# Substitutions in a minibinder against a bacterial fasciclin-repeat protein

Our target is an uncharacterized bacterial surface protein containing fasciclin (FAS1) repeats, possibly just one domain of it: MKKFVMGSVVAMTVALASFGASAKNIVEMAAEAGSFNTLIAAAKAAGLADALATSENLTVFAPTDEAFAKLPAGTVETLLKPENKDQLVAILSYHVVPRKLTSDMLPGRKIAVRTIKPTKDRTLSVKKSHGRVSVDNASVVKADIMASNGVIHVIDEVVLPSK

Our starting design is a 75-residue minibinder: DLYEEVKKKFRKKFKELNPNIDISDEEFDKFFKWMVENQKGEDSVLEYLIALEKEEDKELLFMPDFLEVYKESQQ

Let's begin with the site. A target loop presents P107, G108, R109 and K110, then runs into a strand carrying I111, A112, V113 and R114. Nearby are target R99, L101, M105 and R122, so we have nonpolar surface among positive charges. The binder meets it mainly with helix 3, along with a little of helix 2 and the connecting loop.

Every structure here is predicted, and every verdict on binding comes from evaluating those computed interfaces, with nothing measured. We compare each mutant with the working design, meaning the best so far.

## K58->A

Binder K58, in helix 3, hydrogen-bonds to the backbone of target D104 and lies against M105 and P107, close to the like charge of target K128. With alanine, the predicted effect is strongly negative, and the model cannot place the binder reliably. The lysine's reach and hydrogen bond probably outweigh any repulsion, and K58 stays.

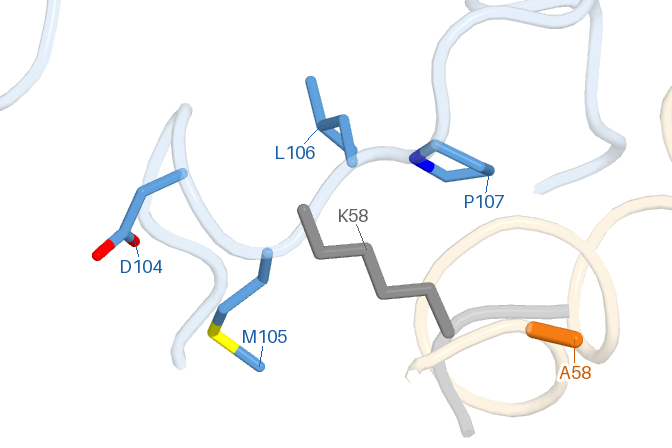
K58->A laid onto the earlier pose near target D104, M105, L106 and P107, with the old side chain gray, the new one orange and target residues blue. Only one of the repeated predictions is pictured each time, with dashes for its possible hydrogen bonds; some don't hold up in repeat predictions, and the text doesn't count them.

## E56->M

Binder E56 is also in helix 3, but has no consistent contact with the target. The methionine mutant is more likely to bind, by the model, and becomes the working design. Methionine finds no lasting partner either, so the contacts don't explain the gain.

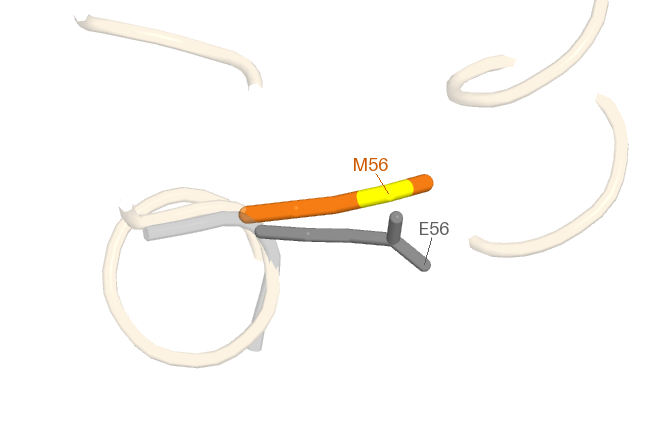
E56->M, with no target residue near enough to draw.

## L61->V

Along the same helix, binder L61 hydrogen-bonds through its backbone to target R99. Valine makes the design far less likely to bind, by the model, so we keep leucine. No dependable pose emerges. Valine branches right beside the backbone and suits helices poorly, which may disturb the local geometry.

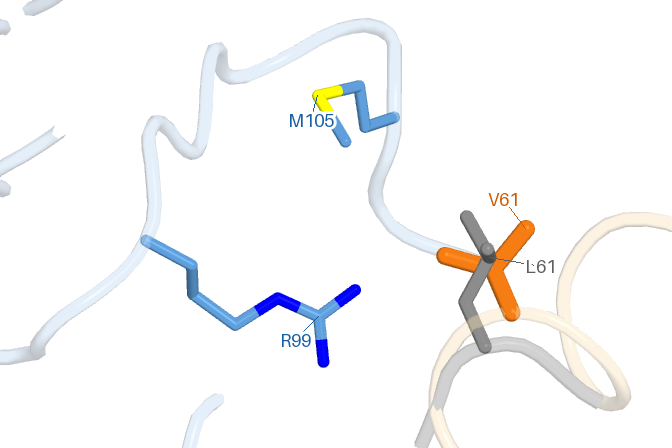
L61->V beside target R99 and M105.

## Q39->Y

Now we move to helix 2, where the backbone of binder Q39 hydrogen-bonds to target R109. Tyrosine has a large positive predicted effect and joins the working design. The hydrogen bond gives way to packing against target K110, and binder A51 regains a contact with target R109. A ring lying along lysine's hydrocarbon stem may help seat the binder.

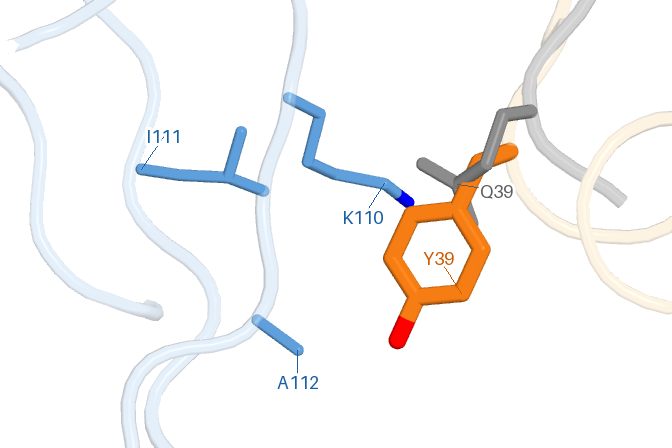
Q39->Y with target K110, I111 and A112.

## E59->F

Back in helix 3, binder E59 rests against target P107. For phenylalanine the predicted effect is positive, and we carry it forward. The ring keeps that contact and also reaches target R109 and I111. This largely nonpolar patch probably suits a hydrophobic group better than a carboxylate.

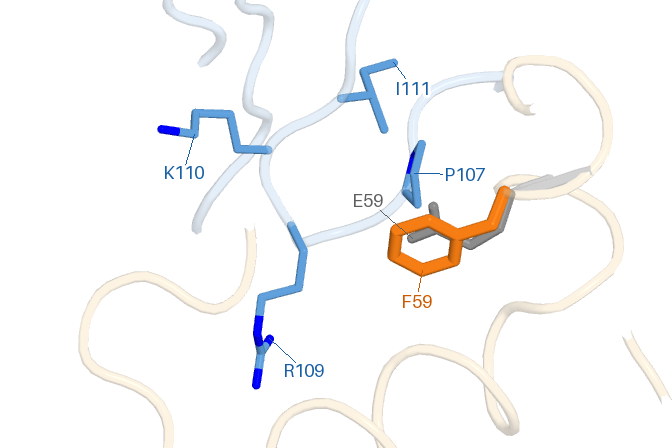
E59->F with target P107, R109, K110 and I111.

## E47->Y

Binder E47, early in helix 3, only grazes target R109. By the model, the tyrosine mutant is much less likely to bind, and E47 stays.

Tyrosine makes no stable contact, but its neighbors change. Binder D43 trades its salt bridge with target R109 for bridges to K110 and K127, while binder A51 and E55 lose their packing against target R109 and P107, respectively. A peripheral substitution apparently can disrupt the fit around the target loop.

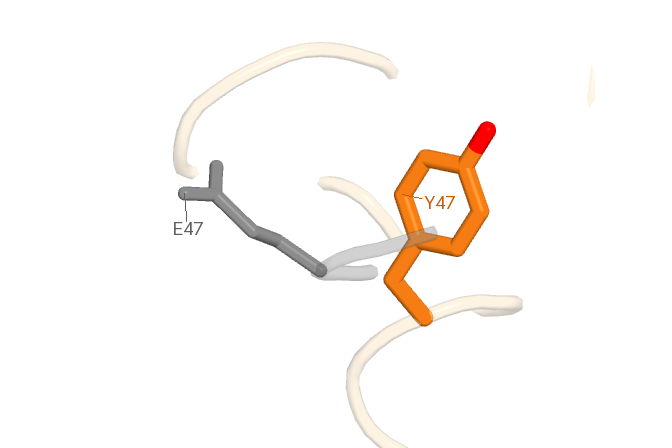
E47->Y, with no target residue close enough to appear.

## D65->V

Binder D65, in helix 3, forms a salt bridge with target R99, touches A112 and V113, and hydrogen-bonds to the backbone of target R114. The predicted effect of valine is sharply negative, so aspartate remains. The binder's placement becomes uncertain, plausibly because valine can supply neither polar interaction.

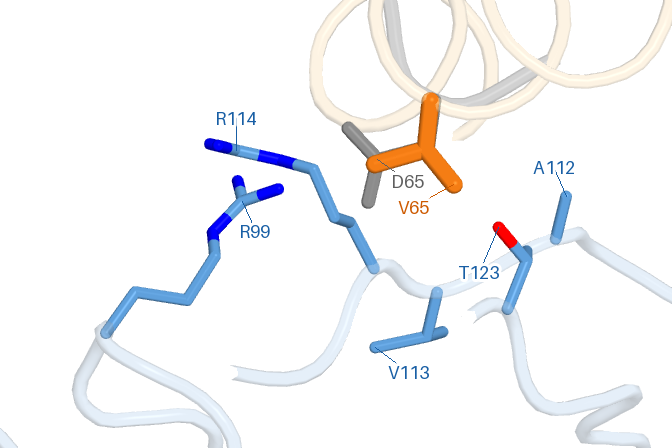
D65->V laid onto the earlier pose, with target R99, A112, V113, R114 and T123.

## F62->I

From the middle of helix 3, binder F62 nestles among target R99, L101, P107, I111 and V113. Isoleucine leaves the design far less likely to bind, by the model, and we retain phenylalanine.

Of those partners, only I111 remains. Elsewhere, target A112 exchanges binder D65 for Y39, and the salt bridge to target R122 passes from binder E68 to E72. The shorter, branched side chain seems unable to fill the ring's space.

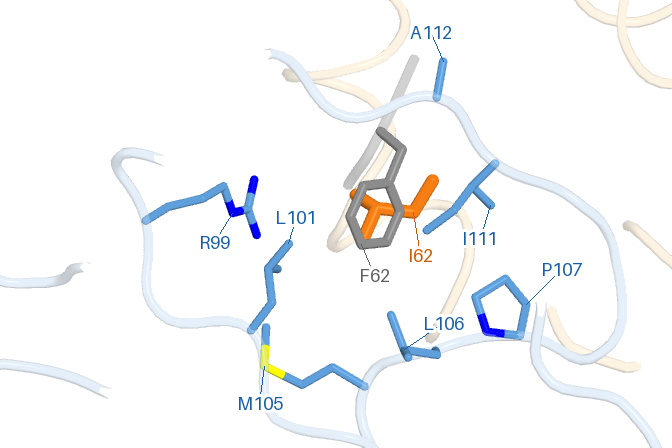
F62->I among target R99, L101, M105, L106, P107, I111 and A112.

## F66->W

One helical turn along, binder F66 covers target I111 and A112. With tryptophan the predicted effect is negative, so the working design stands. The larger ring touches the same residues, but binder D65 loses its contact with target A112, which suggests crowding.

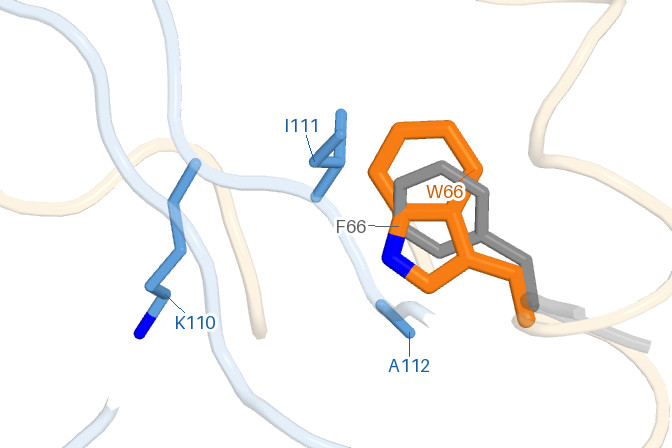
F66->W beside target K110, I111 and A112.

## F59->M

We return to binder F59 in helix 3, lying against target P107, R109 and I111. Methionine leaves predicted binding about the same, and phenylalanine stays. The new side chain reaches target P107 and I111 but misses R109, suggesting that covering the nonpolar residues matters most here.

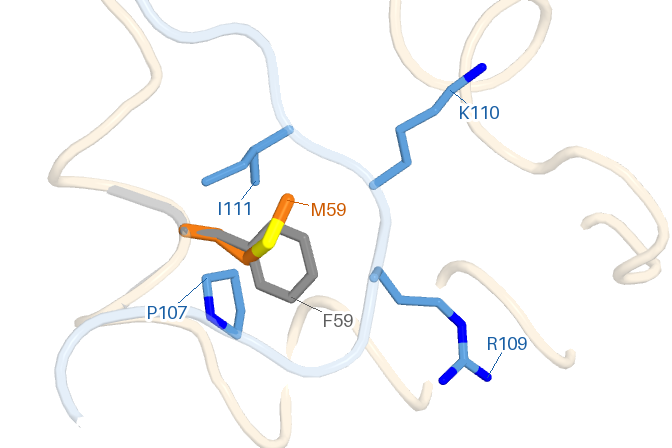
F59->M with target P107, R109, K110 and I111.

## E55->Q

Binder E55, in helix 3, leans on target P107 and hydrogen-bonds to the backbone of G108. Glutamine has a strongly negative predicted effect, and we keep glutamate. The model no longer settles on a trustworthy complex. Since the two side chains are similar in shape, the charge probably matters, both for accepting the hydrogen bond and for complementing this basic surface.

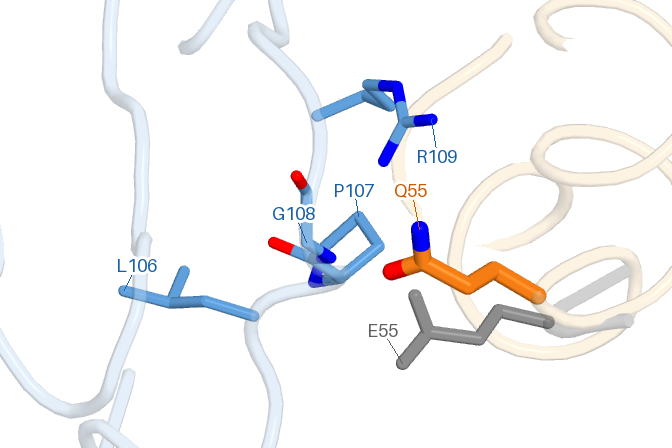
E55->Q laid onto the earlier pose, with target L106, P107, G108 and R109.

## V69->I

Toward the end of helix 3, binder V69 touches target T123. The isoleucine mutant is less likely to bind, by the model, and is set aside. It touches the same threonine, so the contacts offer no clear explanation.

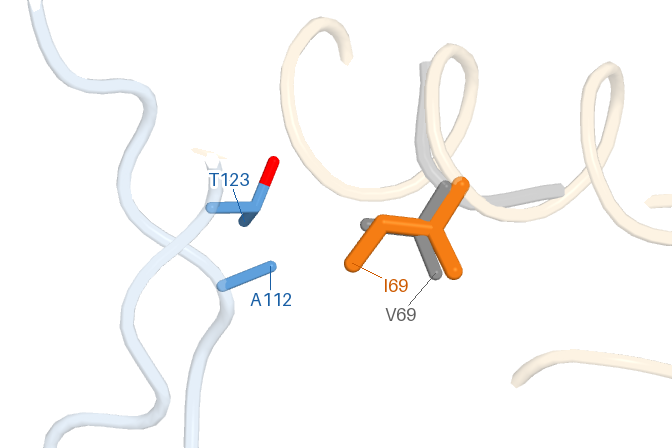
V69->I near target A112 and T123.

## D43->S

In the loop before helix 3, binder D43 makes a salt bridge with target R109. The predicted effect of serine is roughly neutral, and D43 stays. Serine hydrogen-bonds to the same arginine, so an uncharged polar partner may be enough.

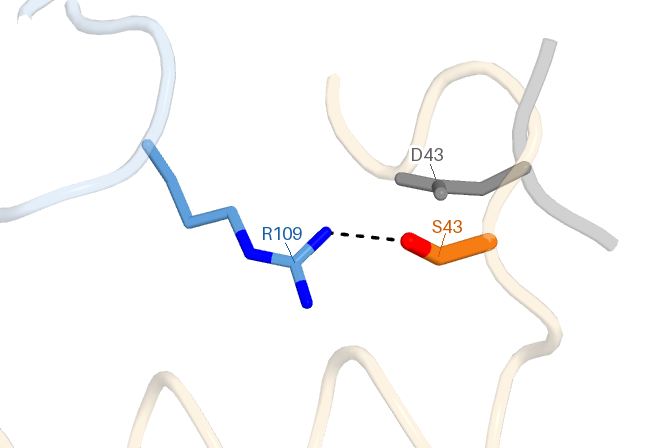
D43->S beside target R109.

## F59->Y

Binder F59 still meets target P107, R109 and I111 from helix 3. With tyrosine, the design is about as likely to bind, by the model, and we continue with phenylalanine. Tyrosine preserves the packing and adds a hydrogen bond to the backbone of target R109. That bond may only repay the cost of taking the hydroxyl out of water.

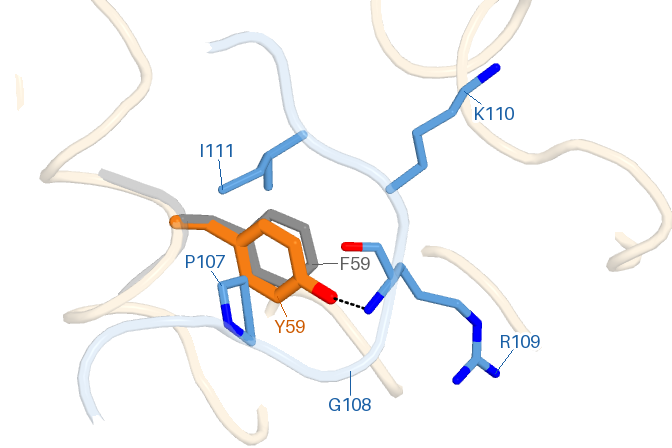
F59->Y with target P107, G108, R109, K110 and I111.

## E55->K

This substitution reverses the charge of binder E55, the helix 3 residue that contacts target P107 and the G108 backbone. The predicted effect is negative and large, so glutamate remains.

Lysine finds no regular partner and the pose shifts. Binder Y48 and A51 lose target R109, and binder K58 moves away from target K128. Together with the glutamine mutant, this points to a need for the carboxylate.

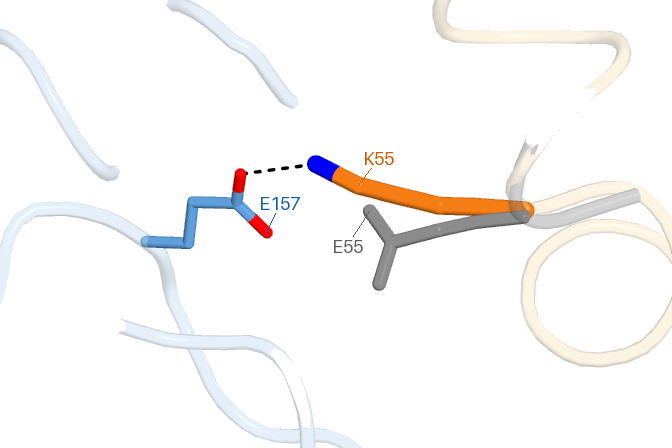
E55->K, with the old binder laid onto the new pose and target E157 drawn.

## L61->Y

Binder L61, in helix 3, offers its backbone hydrogen bond to target R99. Tyrosine makes little difference to predicted binding, and leucine stays. The bond survives, the ring lies against target R99, L101 and M105, and binder Y39 gains contact with target I111. There seems to be room for bulk without a reward for it, which fits the idea that valine's trouble is its short, branched shape.

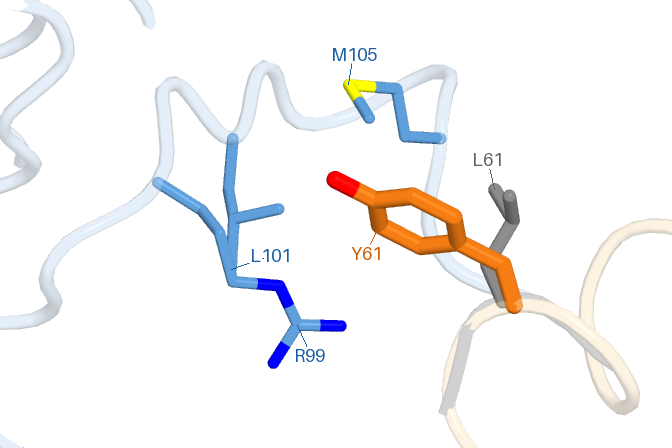
L61->Y with target R99, L101 and M105.

## F66->L

Binder F66 sits over target I111 and A112 from helix 3. Leucine's predicted effect is essentially neutral, leaving the working design unchanged. It keeps those contacts, while binder Y39 picks up target I111 and binder F62 picks up target L106. Recalling tryptophan, we can infer that moderate hydrophobic bulk matters here more than aromaticity.

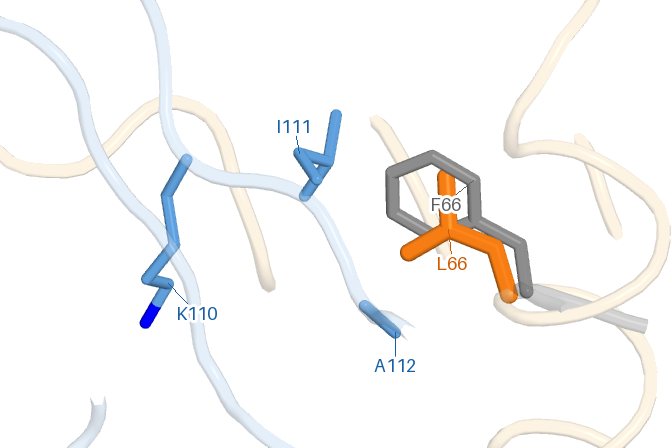
F66->L beside target K110, I111 and A112.

## Q39->Y/E56->M/E59->F

The best design overall carries Q39->Y/E56->M/E59->F. By the model, it is far more likely to bind than the start, and its interface is predicted with confidence.

Here is its sequence: DLYEEVKKKFRKKFKELNPNIDISDEEFDKFFKWMVENYKGEDSVLEYLIALEKEMDKFLLFMPDFLEVYKESQQ

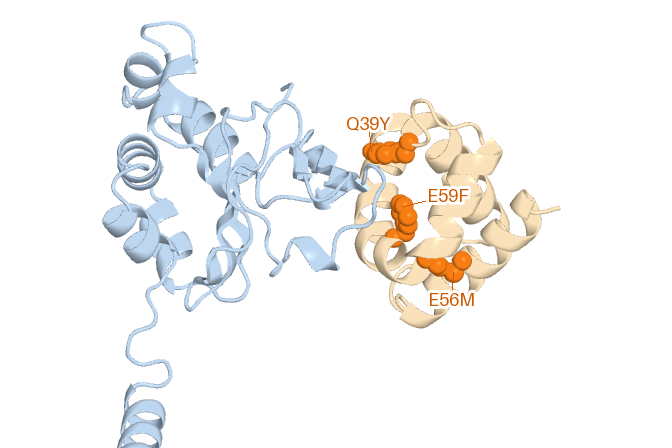
The whole final complex, with the target pale blue, the binder pale orange and the side chains of Q39->Y/E56->M/E59->F as orange spheres.

So what does this target want? The predictions favor a helix with a hydrophobic center over target P107, I111 and their neighbors. On the binder, that means phenylalanine at 62, phenylalanine, methionine or tyrosine at 59, and phenylalanine or leucine at 66. From helix 2, they strongly favor tyrosine over glutamine at 39, against target K110.

Around that center, they favor charged binder residues that reach the target's backbone: E55 to G108, K58 to D104, and D65 to R114, with D65 also pairing with target R99. Binder position 43 accepts aspartate or serine, and 61 accepts leucine or tyrosine. Methionine is preferred at 56, for reasons the contacts leave open.

The predictions argue against neutralizing or reversing binder E55, removing the polar groups of K58 or D65, or putting tyrosine at 47. They also disfavor valine at 61, isoleucine at 62 and, less severely, extra bulk at 66 or 69.